Mutations in a nanobody modelled against a bacterial flavoprotein domain

The target is a bacterial flavoprotein domain-containing protein, possibly represented here by a single domain. The site is a largely helical surface on which aromatic and aliphatic side chains lie among polar ones. All structures and binding effects described here come from computation, not from laboratory measurement.

Target sequence: MLQSKNILLGVSGGIAVYKAAALTSKLVQAGANVRVIMTESAREFVSPLTFQALSRHEVYVDTFKENNPKVIAHIDVADWADLILVAPATAHTIGKMAGGLADDMLTTTLLASTAPVWVAPAMNVHMYDHPAVKRNIRTLYEDGYRFIEPSEGYLACGYITLKRAIRRA

Starting nanobody: EVQLVESGGGQVETGGSLRLSCQASGSTSGIFMIAWFRQRPGKEREFVATILLEGGLTTYGSSVKGRFTISRDNAKSTVYLQMNSLKPEDTAVYYCYAQAPGRHSWGQGTQVTVSS

Folding the sequences together gives this model.
Amino acid sequence: MLQSKNILLGVSGGIAVYKAAALTSKLVQAGANVRVIMTESAREFVSPLTFQALSRHEVYVDTFKENNPKVIAHIDVADWADLILVAPATAHTIGKMAGGLADDMLTTTLLASTAPVWVAPAMNVHMYDHPAVKRNIRTLYEDGYRFIEPSEGYLACGYITLKRAIRRA
Amino acid sequence: EVQLVESGGGQVETGGSLRLSCQASGSTSGIFMIAWFRQRPGKEREFVATILLEGGLTTYGSSVKGRFTISRDNAKSTVYLQMNSLKPEDTAVYYCYAQAPGRHSWGQGTQVTVSS
Repeated sequence: MLQSKNILLGVSGGIAVYKAAALTSKLVQAGANVRVIMTESAREFVSPLTFQALSRHEVYVDTFKENNPKVIAHIDVADWADLILVAPATAHTIGKMAGGLADDMLTTTLLASTAPVWVAPAMNVHMYDHPAVKRNIRTLYEDGYRFIEPSEGYLACGYITLKRAIRRA
Repeated sequence: EVQLVESGGGQVETGGSLRLSCQASGSTSGIFMIAWFRQRPGKEREFVATILLEGGLTTYGSSVKGRFTISRDNAKSTVYLQMNSLKPEDTAVYYCYAQAPGRHSWGQGTQVTVSS
């Protein structure tokens, strides 16, 4: 049941970024309030204008290195979210999350939030099978992060709607 | 490169209708989203409507919802914007926008003028 839920969608780079567009649209149509954070690499694949149009909200991008002016913005977004979904999540982003790095708005917001976090990995099979990636995924799982398999995502209850939205992306 | 050509603009009275067309040519494979934006005099370019080609999912700006309809002709690489119940506030240059992985393109725009 996603109606009136505040969903923060973190979009990291890779060829799967375009699937997040369909996901955004489905979440909005399901009645969710969606805000999008894009990593710098994600913007190489899809313009922020695409996600601004689909979510009907300004997209958060990290265009400056001045972290102090943005500290309040990421705290506000972290407190706003009922659920955070990182989709697609690249091996690079997963590694930063597992290491506790906060060098962009997405990772800073993740460290500041107490909301449930779901991660949808998107990488080729050799990267996914790499011992370093498996260790990072295990670390996040032990830290309480939930994972969505690349071909399916789901949340029970209000989760069923998110599963349908992710699967159709 | 993707080339986008808009057509169908013009002058119309308040309450009238116009249909804009956007035809994509060139390297069109991979385009997954086509949208309309507009720029009103003295304003920033703003979102009007979008269609995701793979599911046909549509989204509209709040100022045009219920009056404008975006659609696609699968037999042609053409996306349409049907504009009904036009108001003077709809006067703008309307731009077509296409997004593919790693690249995007804008059309040159078509003028729509809605007179009292």

Numbering is sequential along each chain, without an antibody scheme. Every mutation is in the 116-residue binder and is made on the running best, initially the starting design.

The mutant p.Phe32Trp + p.Leu57Phe + p.Tyr97Leu produces much weaker predicted binding. Originally, Phe32 in CDR1 rests against target Tyr18 and Val46, Leu57 in CDR2 meets target Lys26, and Tyr97 in CDR3 hydrogen-bonds to target Ser47. The mutant cannot be placed reliably on the target. Added bulk or the missing hydroxyl could be responsible.

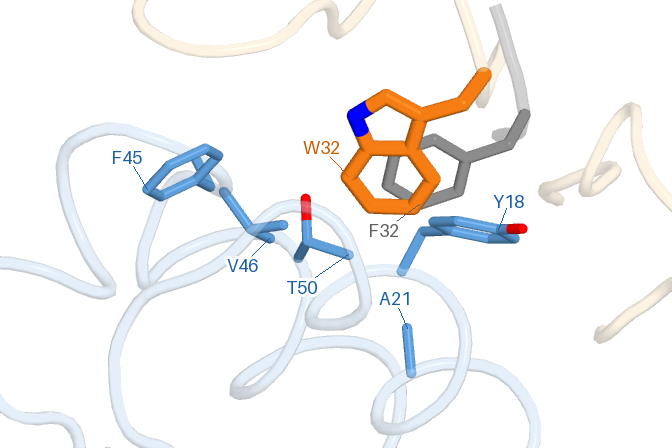
Binder p.Phe32Trp near target Tyr18 and Val46, with the old side chain gray, the new one orange and target residues blue. These views use one predicted model apiece and draw its polar contacts as dashes; a bond that most other predictions lack is treated as absent in the text.

The mutant p.Thr59Asp is classified as strongly affinity-reducing in the prediction. Thr59 in CDR2 lies against target Arg56. Although aspartate could in principle pair with arginine, no dependable complex emerges. The carboxylate may be costly to desolvate here.

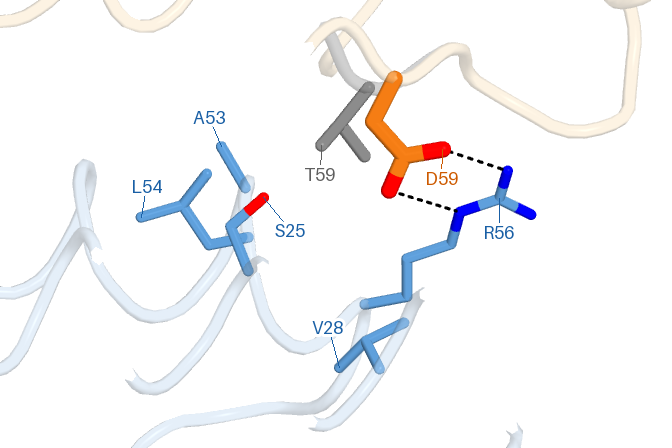
Binder p.Thr59Asp near target Leu54 and Arg56.

Carrying p.Leu52Gln + p.Gly102Leu, the nanobody is expected to bind far more weakly than the running best. Leu52 in CDR2 covers target Ala21, Ala22 and Leu54, while Gly102 in CDR3 forms a backbone-to-backbone hydrogen bond with target Phe45. The mutant's binding mode is uncertain. A polar amide plausibly suits that nonpolar patch poorly, but its effect is not isolated.

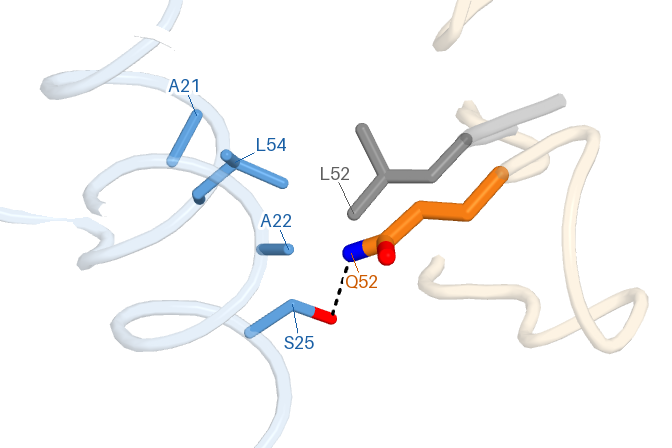
Binder p.Leu52Gln near target Ala21, Ala22 and Leu54.

Relative to the running best, p.Phe32Tyr + p.Pro101Met + p.Gly102Lys seems, in the model, to strongly disfavor complex formation. The mutations add a hydroxyl to the ring contacting target Tyr18 and Val46, and loosen a CDR3 proline that only grazes target Tyr18 and Phe45. They also put a charge on the residue bonded to Phe45. Without a trustworthy structure, the cause remains open.

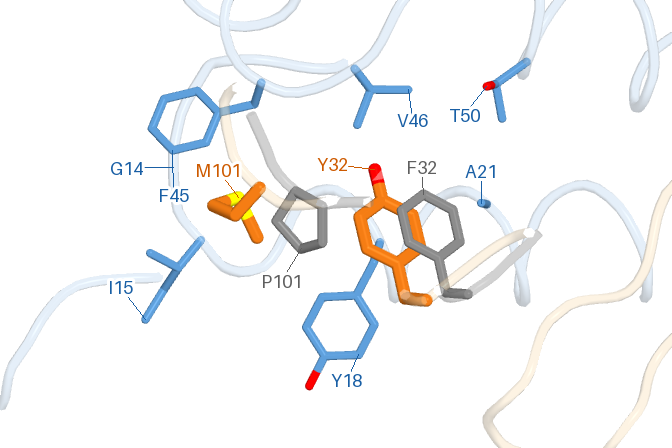
Binder p.Phe32Tyr + p.Pro101Met near target Ile15, Tyr18, Phe45 and Val46.

What p.Gln99Val produces is much weaker predicted binding. Gln99 in CDR3 contacts target Val46 and hydrogen-bonds to target Thr50 and the Ser47 backbone. Valine's short, nonpolar side chain can make neither bond, which probably explains why no convincing complex forms.

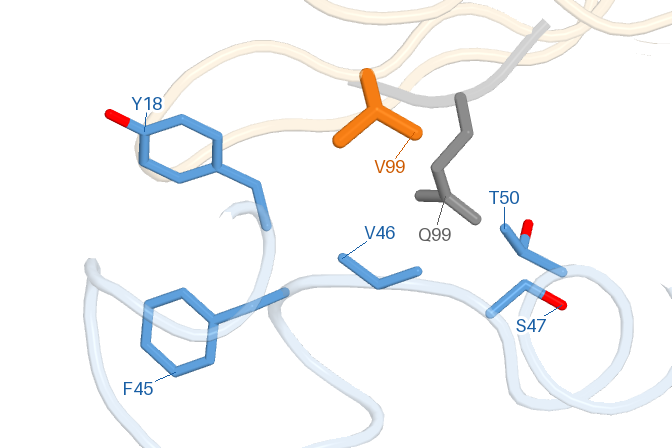
Binder p.Gln99Val near target Val46, Ser47 and Thr50.

For p.Thr58Tyr + p.Tyr97Ser + p.Ala100Trp, the computed classification is strongly affinity-reducing. Thr58 in CDR2 and Ala100 in CDR3 only brush target Gln29 and Phe45, respectively, and the mutant has no reliable placement. Serine may fall short of target Ser47, which Tyr97 reaches, or the new rings may fit poorly.

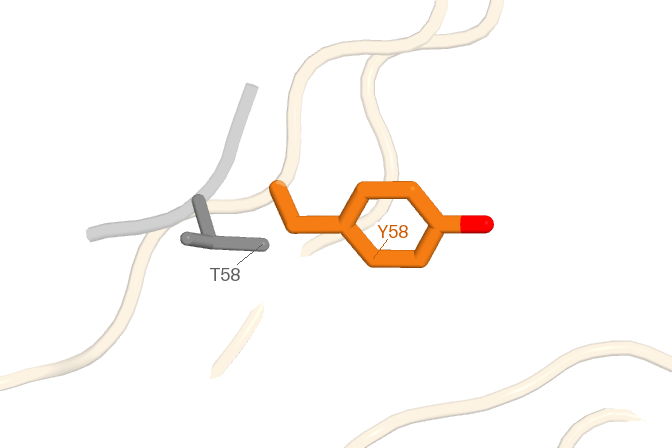
Binder p.Thr58Tyr, with no target residue close enough to be drawn.

With p.Leu52Phe, the nanobody is probably a weaker binder than the running best, according to the prediction. Leucine's fit against target Ala21, Ala22 and Leu54 gives way to an uncertain arrangement. Since phenylalanine is also hydrophobic, shape appears to matter here as well as polarity.

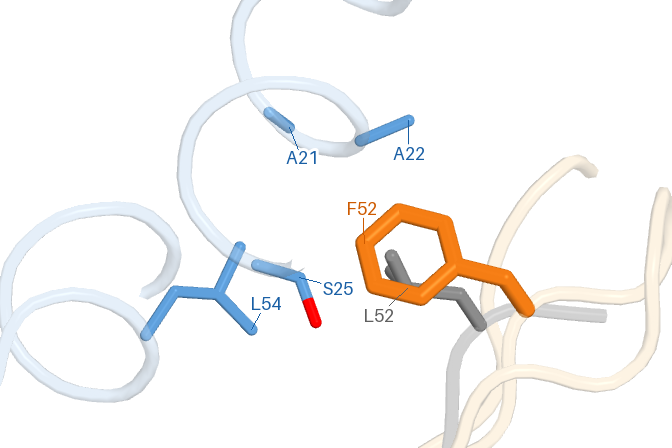
Binder p.Leu52Phe near target Ala21, Ala22 and Leu54.

Relative to the running best, p.Met33Leu + p.Gln99Glu + p.Gly102Arg is predicted to strongly favor complex formation. In CDR1, Leu33 contacts target Leu54, whereas methionine contacted Thr50. Glu99 preserves glutamine's hydrogen bonds and adds packing against target Ser47. Arg102 keeps the backbone bond to target Phe45 and also leans on that residue, so this position can accommodate a side chain.

Elsewhere, binder Phe37 and Tyr97 gain contact with target Leu49, while Tyr97 loses its bond to Ser47. Fuller packing around preserved hydrogen bonds is a plausible explanation, although no single mutation can take the credit. All three carry forward in the new running best.

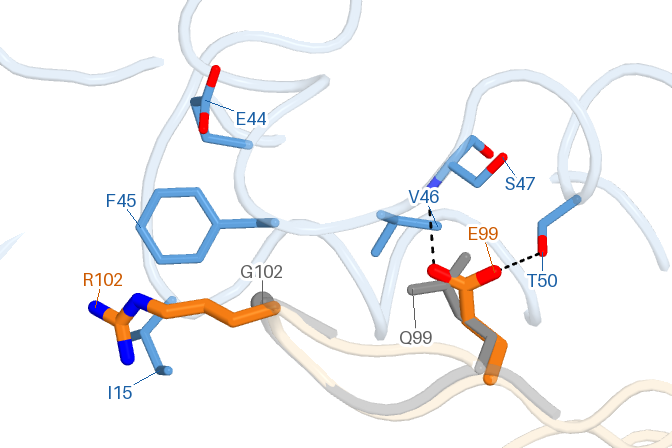
Binder p.Gln99Glu + p.Gly102Arg near target Phe45, Val46, Ser47 and Thr50.

What p.Pro101Ile produces is tighter predicted binding. In the running best, Pro101 rests on target Tyr18. Isoleucine keeps that contact and reaches target Ile15, suggesting that its branched side chain covers more of this hydrophobic surface. The mutation is retained.

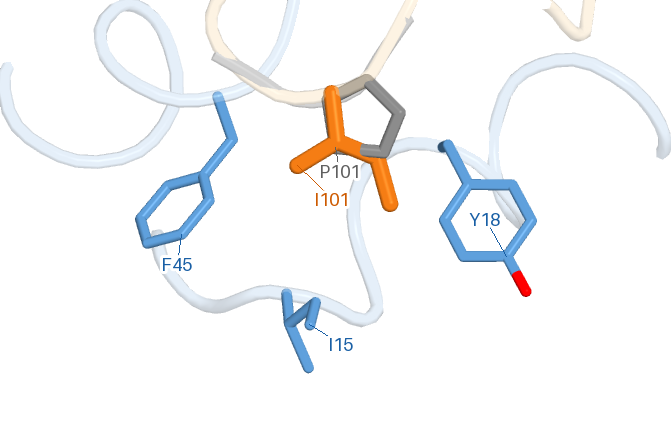
Binder p.Pro101Ile near target Ile15, Tyr18 and Phe45.

The mutant p.Gly55Glu + p.Arg103Ser is classified as affinity-enhancing in the prediction. Gly55 in CDR2 has no persistent target contact, whereas Glu55 lies against target Ala22. Position 103 in CDR3 has none before or after. The added contact may help, as may the more negative net charge, but the mutations are not tested separately. Both join the running best.

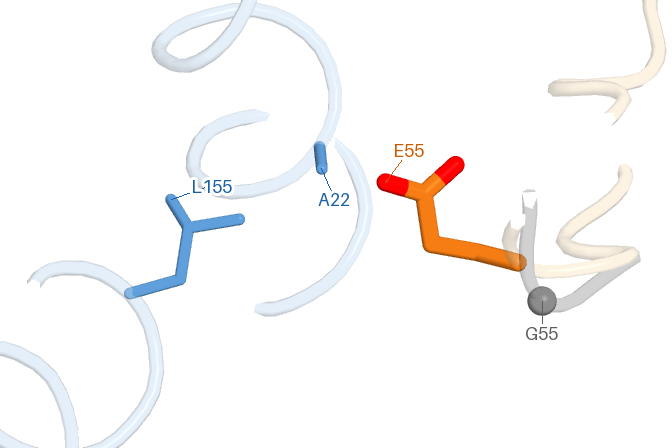
Binder p.Gly55Glu near target Ala22 and Leu155.

Carrying p.Leu57Ile + p.Thr58Lys, the nanobody is expected to bind about as well as the running best. Ile57 meets target Ser25 and Lys26 just as leucine does. Lys58 only skims target Gln29, losing the backbone hydrogen bond that Thr58 makes at this stage. Binder Thr59 loses contact with target Leu54 and Arg56, but framework Lys65 is also no longer near the like-charged Arg56. These effects may cancel, and neither mutation is kept.

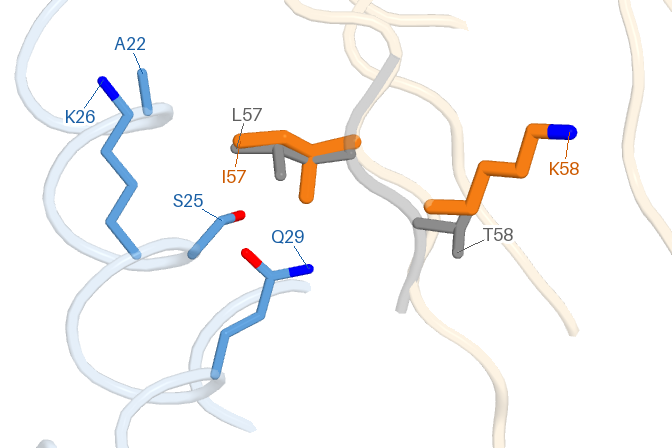
Binder p.Leu57Ile + p.Thr58Lys near target Ser25, Lys26 and Gln29.

Relative to the running best, p.Phe32Ile seems to disfavor the modelled complex. Phenylalanine spans target Tyr18 and Val46, but isoleucine touches only Tyr18. Binder Leu33 gains contact with target Thr50, while Thr59 loses target Leu54. The smaller side chain appears unable to bridge the patch, and Phe32 stays.

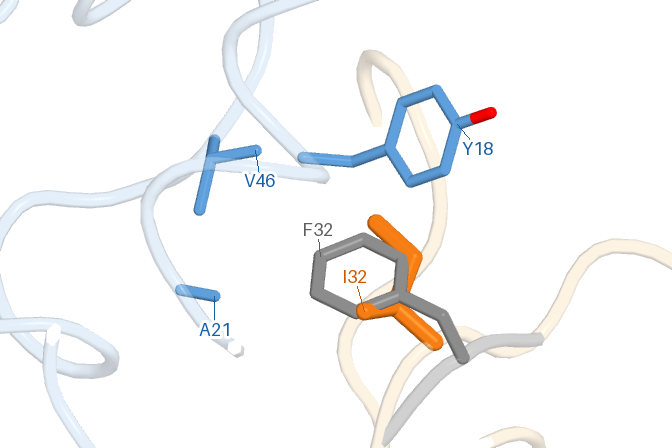
Binder p.Phe32Ile near target Tyr18, Ala21 and Val46.

What p.Leu52Tyr + p.Thr59Leu + p.Arg102Gly produces is much weaker predicted binding. Tyr52 keeps leucine's contacts with target Ala21 and Ala22 and adds hydrogen bonds to Ser25 and the Ala21 backbone. Leu59 retains target Leu54 and trades Arg56 for Ser25 and Gln29. Gly102 keeps the backbone bond to target Phe45 but no longer packs against it.

Binder Leu33 and Glu55 also lose their contacts with target Leu54 and Ala22. Lost packing may outweigh the new hydrogen bonds, although the contacts alone do not explain so large a decline. The mutant is discarded.

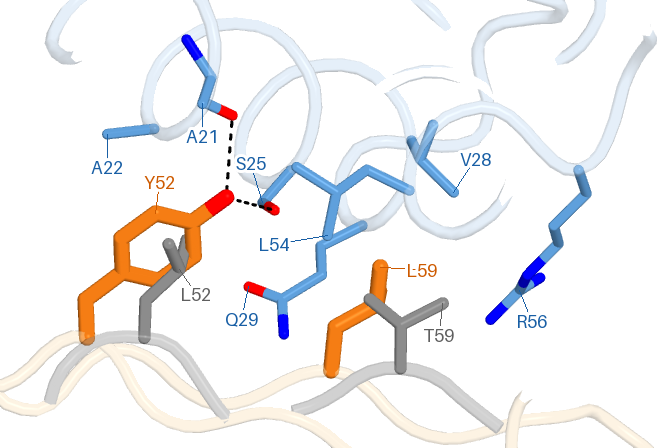
Binder p.Leu52Tyr + p.Thr59Leu near target Ala21, Ala22, Ser25, Gln29, Leu54 and Arg56.

For p.Glu55Phe, the computed classification is affinity-reducing. The ring contacts target Leu155 instead of Ala22, and binder Thr59 loses target Arg56. The new hydrophobic contact apparently does not compensate for these losses or for the removed charge, so Glu55 stays.

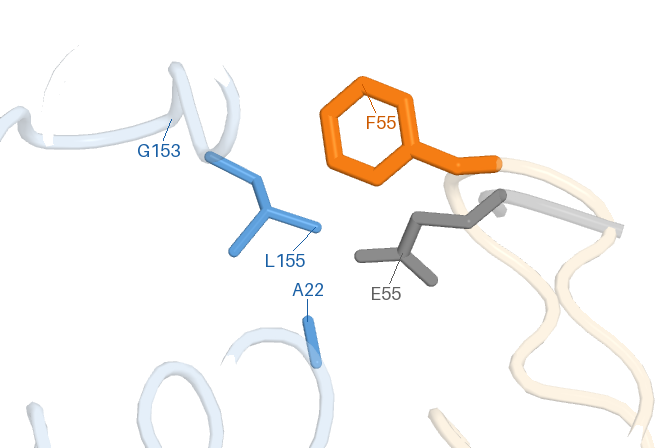
Binder p.Glu55Phe near target Ala22 and Leu155.

With p.Leu33Lys, the nanobody is predicted to be a far weaker binder than the running best. Leu33 sits against target Leu54, and the lysine mutant yields no credible complex. Burying a charge in this largely nonpolar region is a likely cause, and the mutation is dropped.

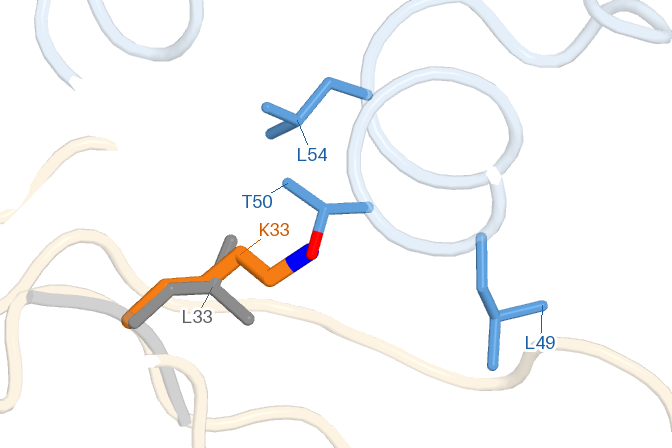
Binder p.Leu33Lys, overlaid on the earlier design's pose, near target Leu49, Thr50 and Leu54.

The best design overall carries p.Met33Leu + p.Gly55Glu + p.Gln99Glu + p.Pro101Ile + p.Gly102Arg + p.Arg103Ser. Its predicted binding is far better than that of the starting design, and its interface is modelled with confidence. In this model, binder Tyr97 again hydrogen-bonds to target Ser47, and Ile101 contacts target Tyr18 without a steady Ile15 contact.

Final nanobody: EVQLVESGGGQVETGGSLRLSCQASGSTSGIFLIAWFRQRPGKEREFVATILLEEGLTTYGSSVKGRFTISRDNAKSTVYLQMNSLKPEDTAVYYCYAEAIRSHSWGQGTQVTVSS

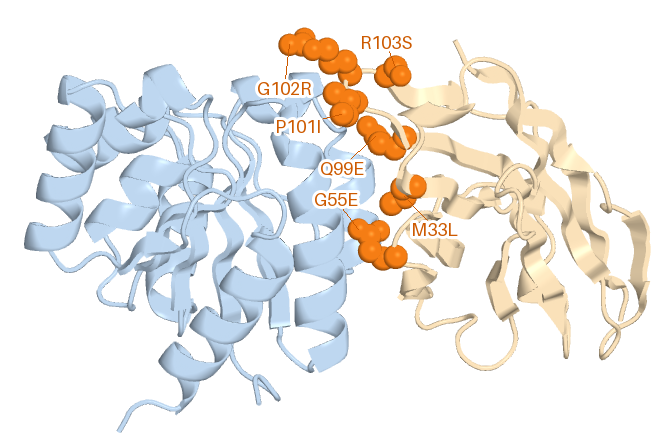
The whole final complex, with the target pale blue, the binder pale orange and side chains that differ from the start as orange spheres.

The predictions favor closely fitting hydrophobic side chains on the binder: Phe32 across target Tyr18 and Val46, Leu33 against Leu54, Leu52 over Ala21 and Ala22, and Ile101 on Tyr18. Binder Phe37, Tyr97 and Trp106 cover target Leu49, and Phe47 covers Ala53. Position 99 appears to need a polar side chain, such as glutamate, long enough to hydrogen-bond to target Ser47 and Thr50. The favored design also has Arg102 against target Phe45, Glu55 against Ala22, and Thr59 against Leu54 and Arg56, while binder positions 57 and 58 seem more tolerant.

On single-mutation evidence, the predictions argue against lysine at binder position 33, aspartate at 59, valine at 99, isoleucine at 32, and phenylalanine at 52 or 55. They favor extending nonpolar contact where the shape fits, while preserving the CDR3 hydrogen bonds to target Phe45, Ser47 and Thr50.